Biochemist: A lone methionine sits among the strands that form this site, with several leucines and isoleucines for company. The target is a GTP-eEF1A C-terminal domain-containing protein from a Burkholderiaceae bacterium, possibly just one domain of it.

Target: MNKDSHLKASSELNVNIAWLDREAFNPKKKYILRQGTTETFAKLTVDSKIDLETLEDYKSSEMRMNEIGYATLKMAKPILNDDYTYINKLGALVLIDPITHQTSAALMIKG

Starting nanobody: QVQLVESGGGLVQPGRSLRLSCAASGYSGSFPLMAWYRQAPGKQRELVASITISGKTNYADSVKGRFTISRDNGKNTVYLQMNSLKPEDTAVYYCNVFKSRYWGQGTQVTVSS

Here is the predicted structure of the unmutated complex.
Amino acid sequence: MNKDSHLKASSELNVNIAWLDREAFNPKKKYILRQGTTETFAKLTVDSKIDLETLEDYKSSEMRMNEIGYATLKMAKPILNDDYTYINKLGALVLIDPITHQTSAALMIKG
Amino acid sequence: QVQLVESGGGLVQPGRSLRLSCAASGYSGSFPLMAWYRQAPGKQRELVASITISGKTNYADSVKGRFTISRDNGKNTVYLQMNSLKPEDTAVYYCNVFKSRYWGQGTQVTVSS
């Protein structure tokens, strides 16, 4: 059975993202996507950001500390768990910097 | 999936206060952004106040100095303290988390003499 992320059988997630790291998003990095004990490398693309005064969307490919927006993650490996809803099950979905091991972002799968 | 339940609305006289609560569930972490919106009959839903996980707040001009947004990160709950209520504050109030597409039923606030 294909994974049921709105009938997409892919290693791709559309997410709401909040940036937590003092280091800004670096598009050359493969971040580590983590939920509970499950980890995979993921390539992040920022699609847009939110103006925090108005909560309106605006176009940007950058992401810096305390900014919030929308992004796409392409994961290096498919999810190996048989439960296709597990990503929302066990904990916050986060990105980890592969070098510093700091938490870079908090995520939520876009509804 | 995310579910939102608003409460605390009611019928009050001008100048009085109400405190709204919103319980959010279906997300195991703390939401980085929580907000209150309101919608009066025949009008568009409008932003009232927002608060980030770090505690940075923002308010619509029409409510500054009268309304205070706050949150309990441990419970994924957001509050709106509404003081000095005016008839123009009459609306259904909705919370939102992480600027998602999820909405609850809202809670009615009616301010009338």
């Amino acid at each position: 059975m294909n994974k049921d992320s709105h009938l997409k059988a892919s290693s791709e997630l559309n997410v709401n993202i909040a940036w937590l790291d003092r280091e800004a998003f670096n598009p050359k990095k493969k971040y580590i996507l983590r939920q509970g004990t499950t980890e995979t490398f993921a390539k992040l693309t920022v699609d847009s950001k939110i103006d925090l005064e108005t909560l309106e969307d605006y176009k940007s490919s950058e992401m810096r500390m305390n900014e919030i927006g929308y992004a796409t993650l392409k994961m290096a490996k498919p999810i190996l768990n048989d439960d296709y809803t597990y990503i929302n099950k066990l904990g916050a979905l986060v990105l980890i910097d592969p070098i510093t091991h700091q938490t870079s972002a908090a995520l939520m799968i876009k509804g | 999936q995310v579910q939102l339940v608003e409460s605390g609305g009611g019928l009050v006289q001008p100048g009085r206060s109400l405190r709204l609560s919103c319980a959010a569930s279906g997300y195991s972490g703390s939401f980085p952004l929580m907000a209150w919106y309101r919608q009066a009959p025949g009008k568009q839903r409008e932003l009232v106040a927002s608060i980030t996980i770090s505690g940075k707040t923002n308010y619509a001009d029409s409510v500054k100095g009268r309304f205070t947004i706050s949150r309990d990160n441990g419970k994924n709950t957001v509050y709106l303290q509404m003081n000095s209520l005016k008839p123009e504050d009459t609306a259904v109030y909705y919370c939102n988390v992480f600027k998602s597409r999820y909405w609850g039923q809202g809670t009615q606030v009616t301010v009338s003499s």

How does the nanobody sit?

Structural biologist: Every structure here is predicted, and every verdict on binding is computed from those structures, not measured. Numbering runs sequentially along each chain, without an antibody scheme. The binder's CDR1 covers target A18 and M108, its CDR2 meets target E53 and L55, and its CDR3 reaches target N16 and D57.

Biochemist: Then changes name binder residues, and whatever they touch is the target's. Round one is K99F/Y102H in CDR3. K99 forms a salt bridge with D57, hydrogen-bonds to L55 and Y70, and lies along I50; Y102 touches G111. Does this strengthen predicted binding?

Structural biologist: No, it gets far weaker, with no reliable pose. Phenylalanine cannot pair with aspartate, a plausible cause, though Y102H may contribute.

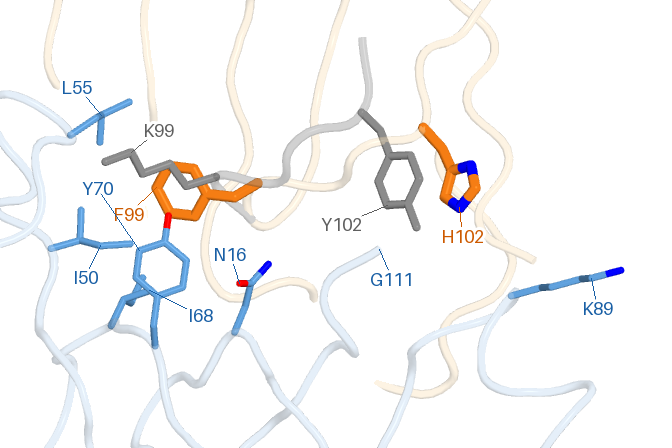
K99F/Y102H near target I50, L55, Y70 and G111, with old side chains gray, new ones orange and target residues blue. Throughout, dashed lines are the polar contacts of just the one model drawn; a bond that most other predictions lack is treated as absent in the text.

Biochemist: Next, Y27F/R101K. Y27 rests on M108 and hydrogen-bonds to the L107 backbone, while R101 grazes G111. Improvement or regression?

Structural biologist: A predicted improvement, and the new baseline. F27 keeps M108 without the hydrogen bond, and K101 forms a salt bridge with D83. That charge pair may outweigh the lost hydroxyl.

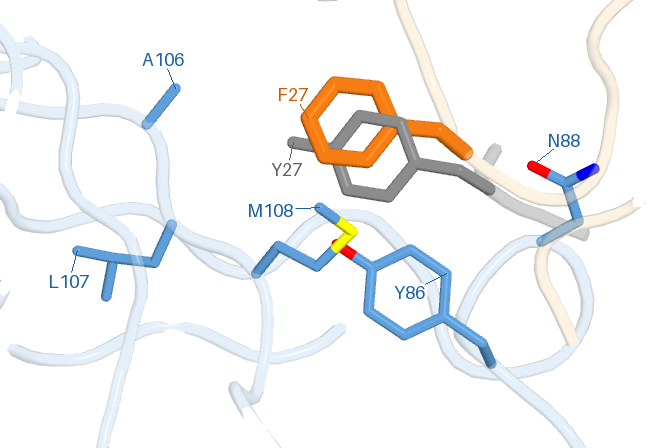
Y27F beside target L107 and M108.

Biochemist: In P32S/L33F/S50G/S100T, P32 contacts A18, L33 meets L55 and I68, S50 touches L55, and S100 brushes N16 and M108. Is the binder less sticky?

Structural biologist: Yes, far less in the prediction, which finds no convincing pose. Serine offers less nonpolar surface, and phenylalanine may not fit the leucine's space, but the causes can't be separated.

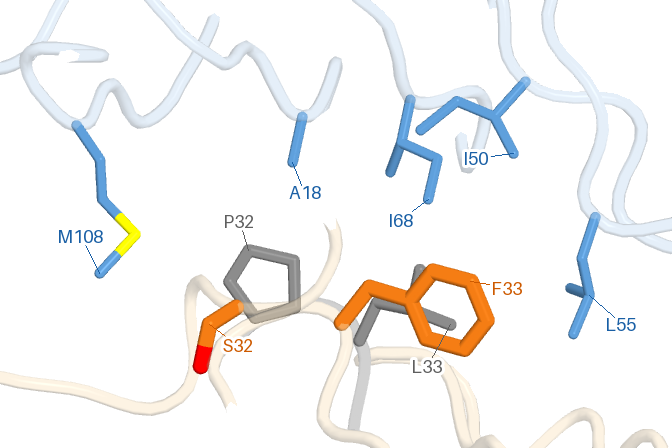
L33F and P32S near target A18, L55 and I68.

Biochemist: What about F27K/P32L/T52I/N58T? F27 lies on M108 and P32 on A18. T52 has no steady partner, while N58 touches E53 and hydrogen-bonds to the target's L52 backbone. Does recognition improve?

Structural biologist: Yes, predicted recognition improves, making this the baseline. The pose shifts, and L32 spreads across N16, I17, A18, I68, A106, L107 and M108. I52 meets N66, T58 rests against target L52 and E53, and K27 only skims M108. Binder S54 and K56 also reach N66. Leucine filling a largely hydrophobic patch is a likely contributor, though nothing isolates it.

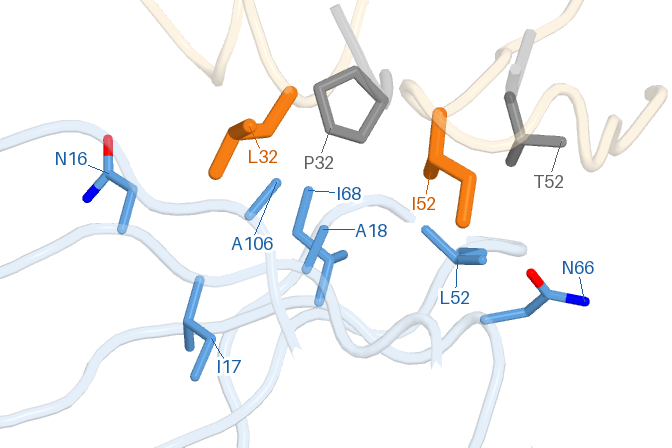
P32L and T52I among target N16, I17, A18, N66, I68 and A106.

Biochemist: I52L/S54G alters two partners of N66: I52 leans on it and S54 hydrogen-bonds to it. Does binding strengthen?

Structural biologist: No, modelled binding weakens. The new leucine touches target L52, N66 and I68, but glycine loses the hydrogen bond and binder L32 lets go of I68. The altered shape may unsettle neighboring contacts.

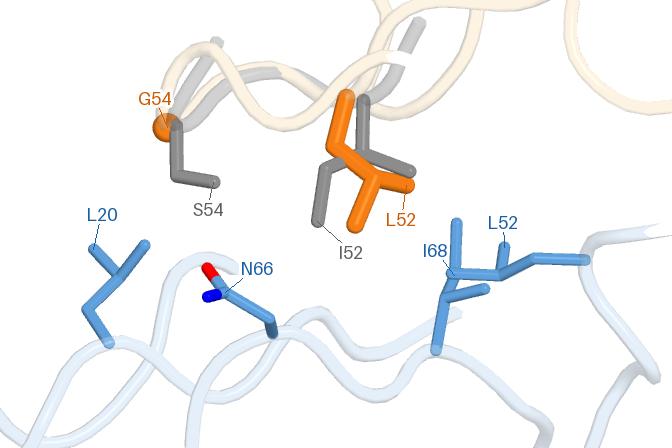
I52L/S54G near target L20, L52, N66 and I68.

Biochemist: With L33G/T58I, L33 starts against L55, and T58 against target L52 and E53. Better or worse than the baseline?

Structural biologist: A large predicted regression. G33 makes no steady contact, I58 keeps only target L52, and the pose shifts, taking L32 off A18 and L107. Removing the leucine probably leaves a hydrophobic gap.

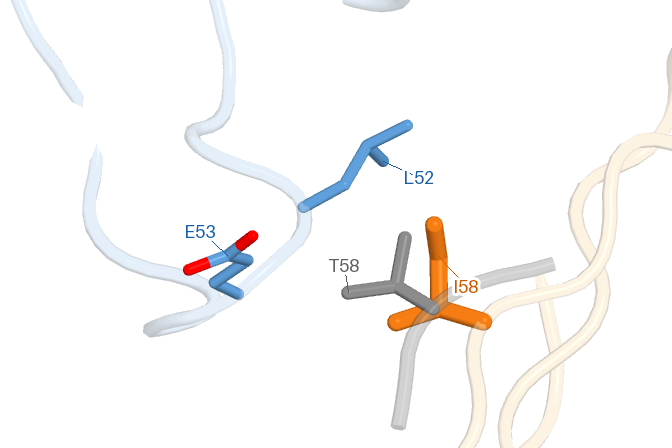
T58I beside target L52 and E53.

Biochemist: Now S28K/F98L. S28 grazes N88, and F98 contacts N16, I50, I68 and Y70. Does stickiness drop?

Structural biologist: No, it is predicted to be about equal, so the baseline stands. K28 settles against N88, and L98 retains only N16. Either the ring is dispensable or the changes offset each other.

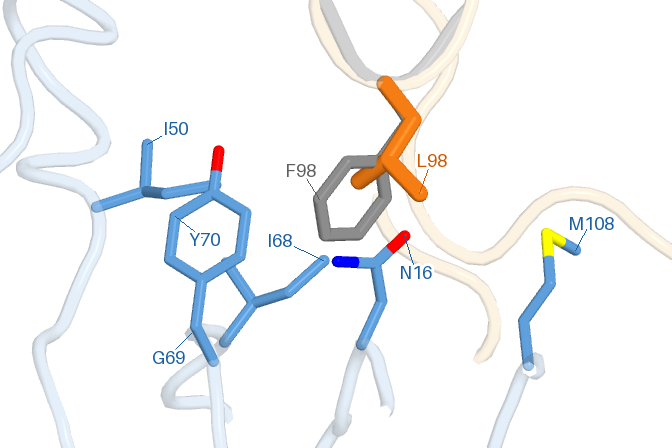
F98L near target N16, I50, I68 and Y70.

Biochemist: Take L32T/I53Y/K56T/K99G. L32 covers the patch from N16 to M108, I53 brushes A18, L20 and A106, K56 touches N66, and K99 pairs with D57. Is the target recognized better?

Structural biologist: No, computed recognition is far worse, and no pose is trustworthy. Shrinking the leucine and removing the lysine at 99 probably strips away hydrophobic and electrostatic support together.

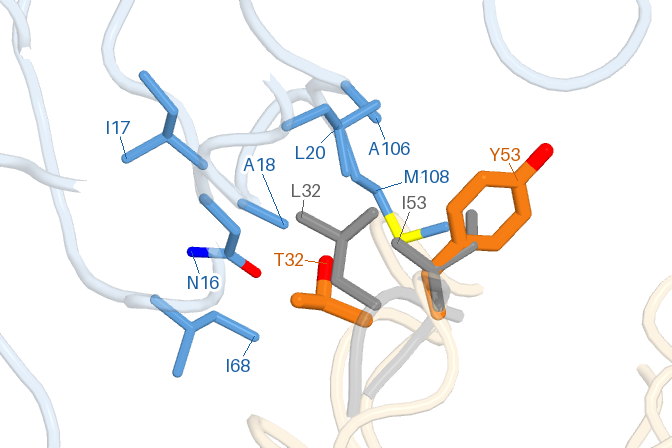
L32T and I53Y, laid onto the earlier design's pose, near target N16, A18, L20, A106 and M108.

Biochemist: In S30G/T57A/F98L, S30 skims M108, T57 has no steady partner, and F98 has the same contacts as before. Does binding get stronger?

Structural biologist: Yes, stronger in the prediction, and this becomes the baseline. L98 sits against I50 and Y70, G30 grazes N16, and A57 stays clear. Binder G29 gains a backbone hydrogen bond to N16, L33 regains I68, and I53 reaches L90. Glycine may let CDR1 settle differently; F98L brought no gain when paired with S28K.

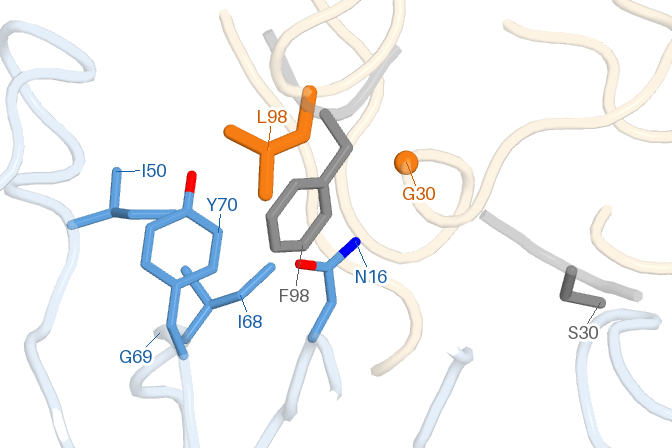
F98L and S30G near target N16, I50 and Y70.

Biochemist: Then G29Y/G30L/I53W/K56G. G29 has that N16 bond, G30 brushes N16, I53 contacts L90 and A106, and K56 touches N66. A step forward or back?

Structural biologist: A large step back, by prediction. Y29 and L30 land on M108, W53 covers A18, L20, N66 and I68, and G56 loses contact. The pose shifts, pulling L32 off N16 and I17 and F31 off M108. The added bulk seems to displace existing contacts.

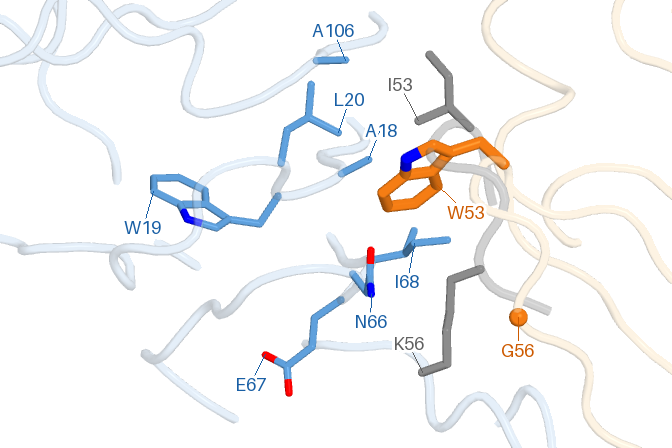
I53W and K56G near target A18, L20, N66 and I68.

Biochemist: For S50N/S54A, S50 lightly touches target L52 and L55, and S54 hydrogen-bonds to N66. Is this less sticky?

Structural biologist: No, about equally sticky in the model, and it isn't kept. N50 hydrogen-bonds to the target's L52 backbone, while A54 merely grazes L20 and N66. One hydrogen bond may replace the other, so the serine's doesn't look essential.

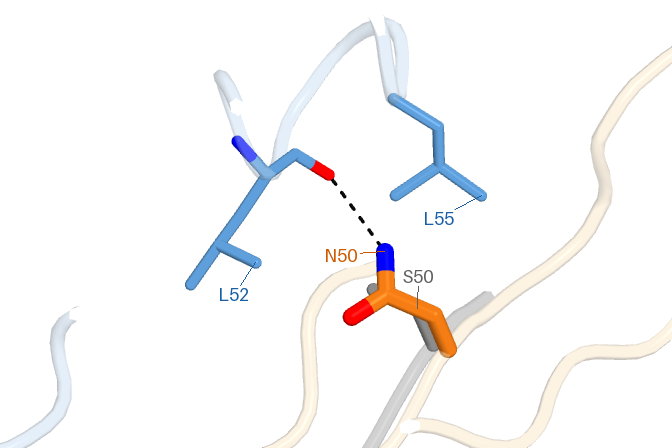
S50N beside target L52 and L55.

Biochemist: Consider K27E/L33K/S54V/K56S. K27 now rests on Y84, L33 on L55 and I68, and both S54 and K56 engage N66. Does recognition improve?

Structural biologist: No, predicted recognition worsens greatly, with no dependable pose. Burying a charge between L55 and I68 would be costly, although the other changes could share the blame.

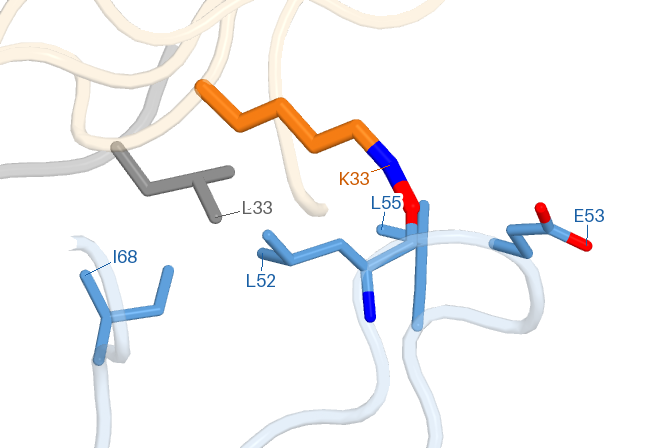
L33K near target L52, E53, L55 and I68.

Biochemist: S28T/L32P/I52T/T58Y restores two starting residues. S28 brushes N88 and M108, L32 spans N16, I17 and A106 through M108, I52 meets N66 and I68, and T58 touches target L52 and E53. Is binding strengthened?

Structural biologist: No, it is expected to be far weaker. T28 touches N88 and Y58 keeps the old partners, but T52 loses N66, and P32 gives up I17, A106 and L107. G29 also loses its N16 bond. Proline is probably too short and restrictive to stand in for leucine.

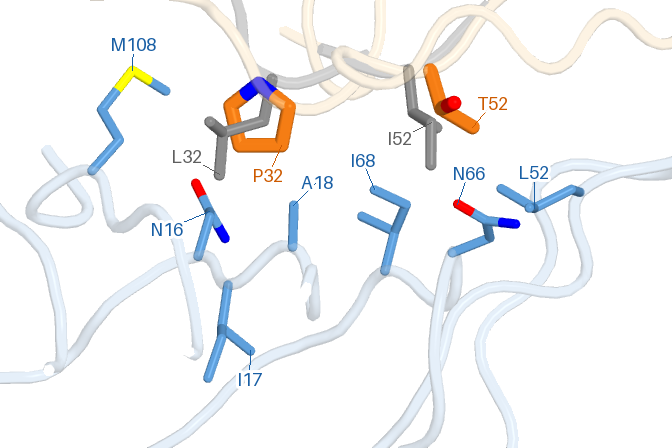
L32P and I52T among target N16, I17, N66, I68 and M108.

Biochemist: How about G29Q/G30A/F31Y/I53N? The glycines lie by N16, F31 rests on M108, and I53 contacts L90 and A106. Improvement or regression?

Structural biologist: A predicted regression. Q29 and Y31 contact M108, and A30 grazes it. N53 makes only faint contacts, and the shifted pose takes L98 off I50 and Y70. Asparagine may be too polar for the isoleucine's nonpolar surroundings.

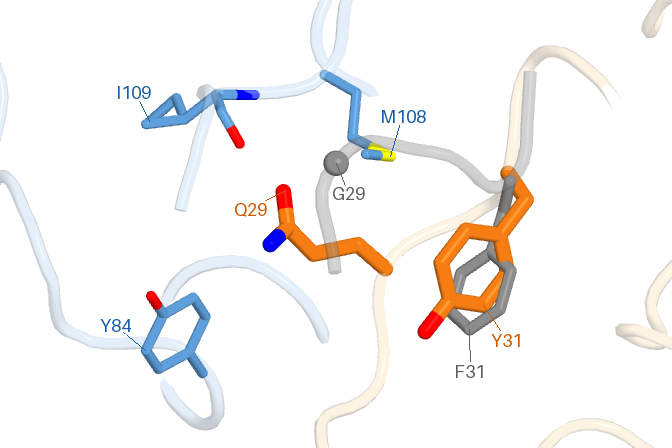
G29Q and F31Y near target Y84, M108 and I109, with the old binder laid onto the new pose.

Biochemist: In G29R/F31L/L98F, G29 bonds to N16, F31 lies on M108, and L98 on I50 and Y70. Does the binder lose stickiness?

Structural biologist: Yes, it is modelled as less sticky. R29 keeps the N16 bond and adds one to the D83 backbone, L31 holds M108, and F98 adds N16 and I68. L33 loses I68 and K99 loses Y70, but the contacts don't clearly explain the decline.

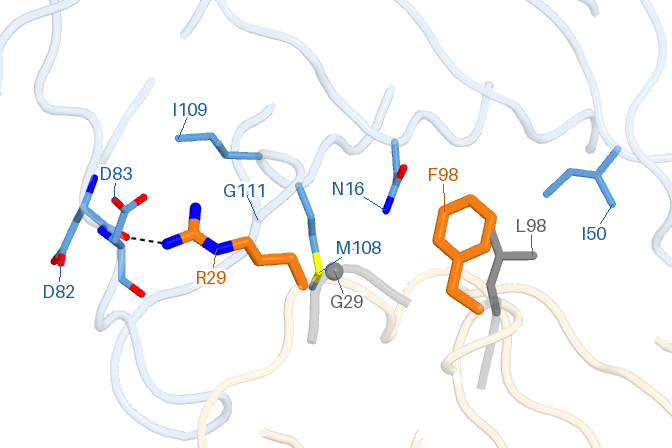
G29R and L98F near target N16, I50, D83 and M108.

Biochemist: G29M/S54I/L98V changes partners of N16, N66, and the I50 and Y70 pair, respectively. Any better recognition?

Structural biologist: No, far worse in the prediction. M29 loses the hydrogen bond, I54 turns to L20, and V98 meets L55 instead. F31 leaves M108, and L32 leaves A106 and L107, so loosened CDR1 packing may be responsible.

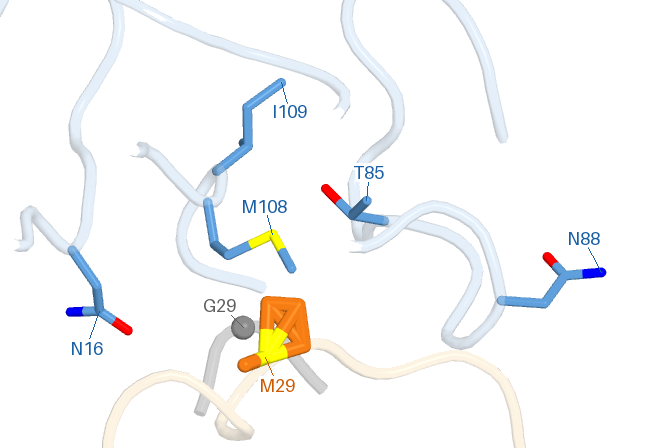
G29M near target N16, M108 and I109.

Biochemist: With I53V/S54R, I53 starts on L90 and A106, and S54 bonds to N66. Does this tighten binding?

Structural biologist: No, predicted binding weakens. V53 keeps L90 but loses A106, and R54 lies against L20 without the N66 bond. Shorter reach at 53 or bulk at 54 could account for it.

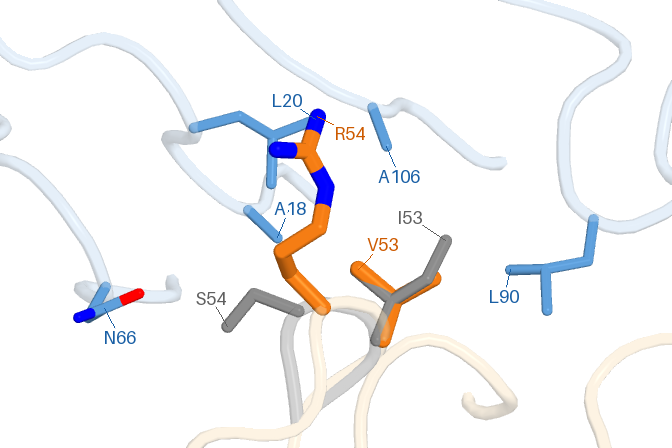
I53V/S54R near target L20, N66, L90 and A106.

Biochemist: Next is F31I/L32P. F31 sits on M108, and L32 spans N16, I17 and A106 through M108. Gain or loss against the baseline?

Structural biologist: A large computed loss. I31 hardly reaches M108, P32 keeps only N16 and M108, and G29's bond to N16 disappears. This echoes the earlier proline variant, strengthening the inference that position 32 needs leucine's reach.

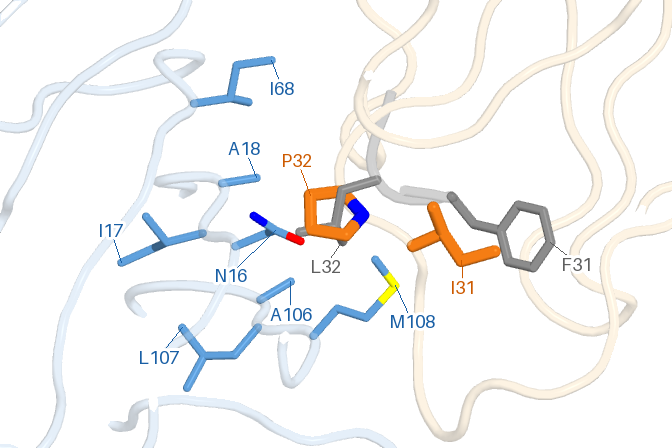
L32P/F31I near target N16, I17, A106, L107 and M108.

Biochemist: And G29D/G30Y/T58S/L98Y? The glycines lie by N16, T58 touches target L52 and E53, and L98 touches I50 and Y70. Is it less sticky?

Structural biologist: No, predicted stickiness is about the same, and the baseline stays. D29 meets K89, Y30 hydrogen-bonds to the L93 and L107 backbones, and Y98 to that of G69. However, S58 loses E53, F31 loses M108, and I53 loses L90 and A106. The gains and losses appear to cancel.

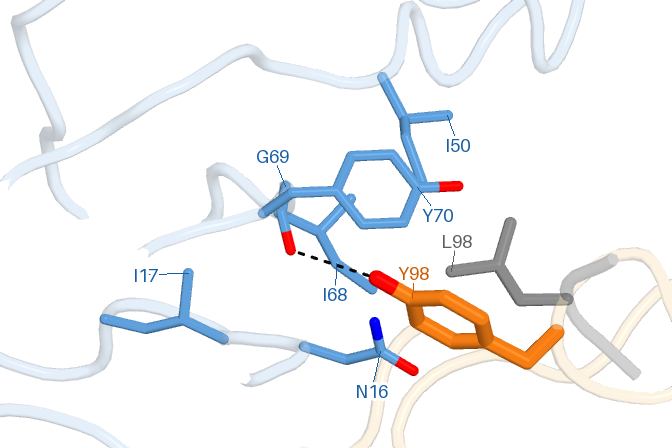
L98Y among target N16, I50, I68, G69 and Y70.

Biochemist: Which design comes out best overall?

Structural biologist: The round nine design, carrying Y27K/S30G/P32L/T52I/T57A/N58T/F98L/R101K. It is predicted to bind far better than the start, with a confidently modelled interface.

Best design: QVQLVESGGGLVQPGRSLRLSCAASGKSGGFLLMAWYRQAPGKQRELVASIIISGKATYADSVKGRFTISRDNGKNTVYLQMNSLKPEDTAVYYCNVLKSKYWGQGTQVTVSS

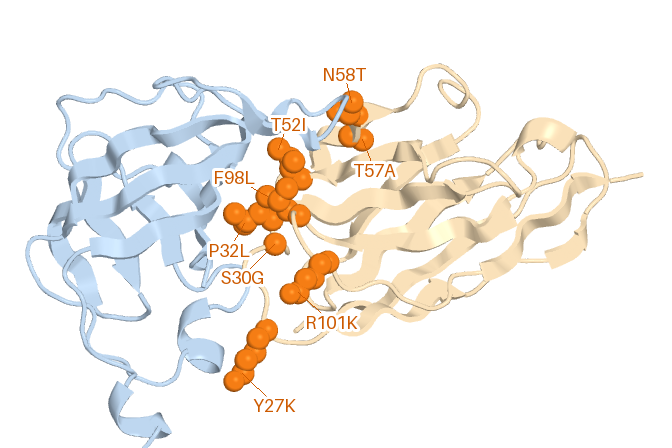
The whole final complex, with the target pale blue, the binder pale orange and side chains that differ from the start as orange spheres.

Biochemist: So what does this target want from a binder?

Structural biologist: The predictions favor a hydrophobic center with polar contacts around it. That means binder L32 across target N16, I17 and A106 through M108, binder L33 against target L55 and I68, and binder F31 on target M108. In CDR2 they favor isoleucine at 52, facing target N66 and I68, and at 53, facing target L90 and A106, with a small residue at 54. In CDR3, they favor lysine at 99 for target D57, while 98 can accommodate leucine or an aromatic ring near target I50 and Y70. Glycines at 29 and 30 suit the approach to target N16, though one bulkier combination performs on par.

They disfavor proline or small polar residues at 32, glycine, phenylalanine or lysine at 33, and removing the lysine at 99. Every round combines changes, so these preferences remain inferences, but added contacts repeatedly fail to help when existing hydrophobic packing is lost.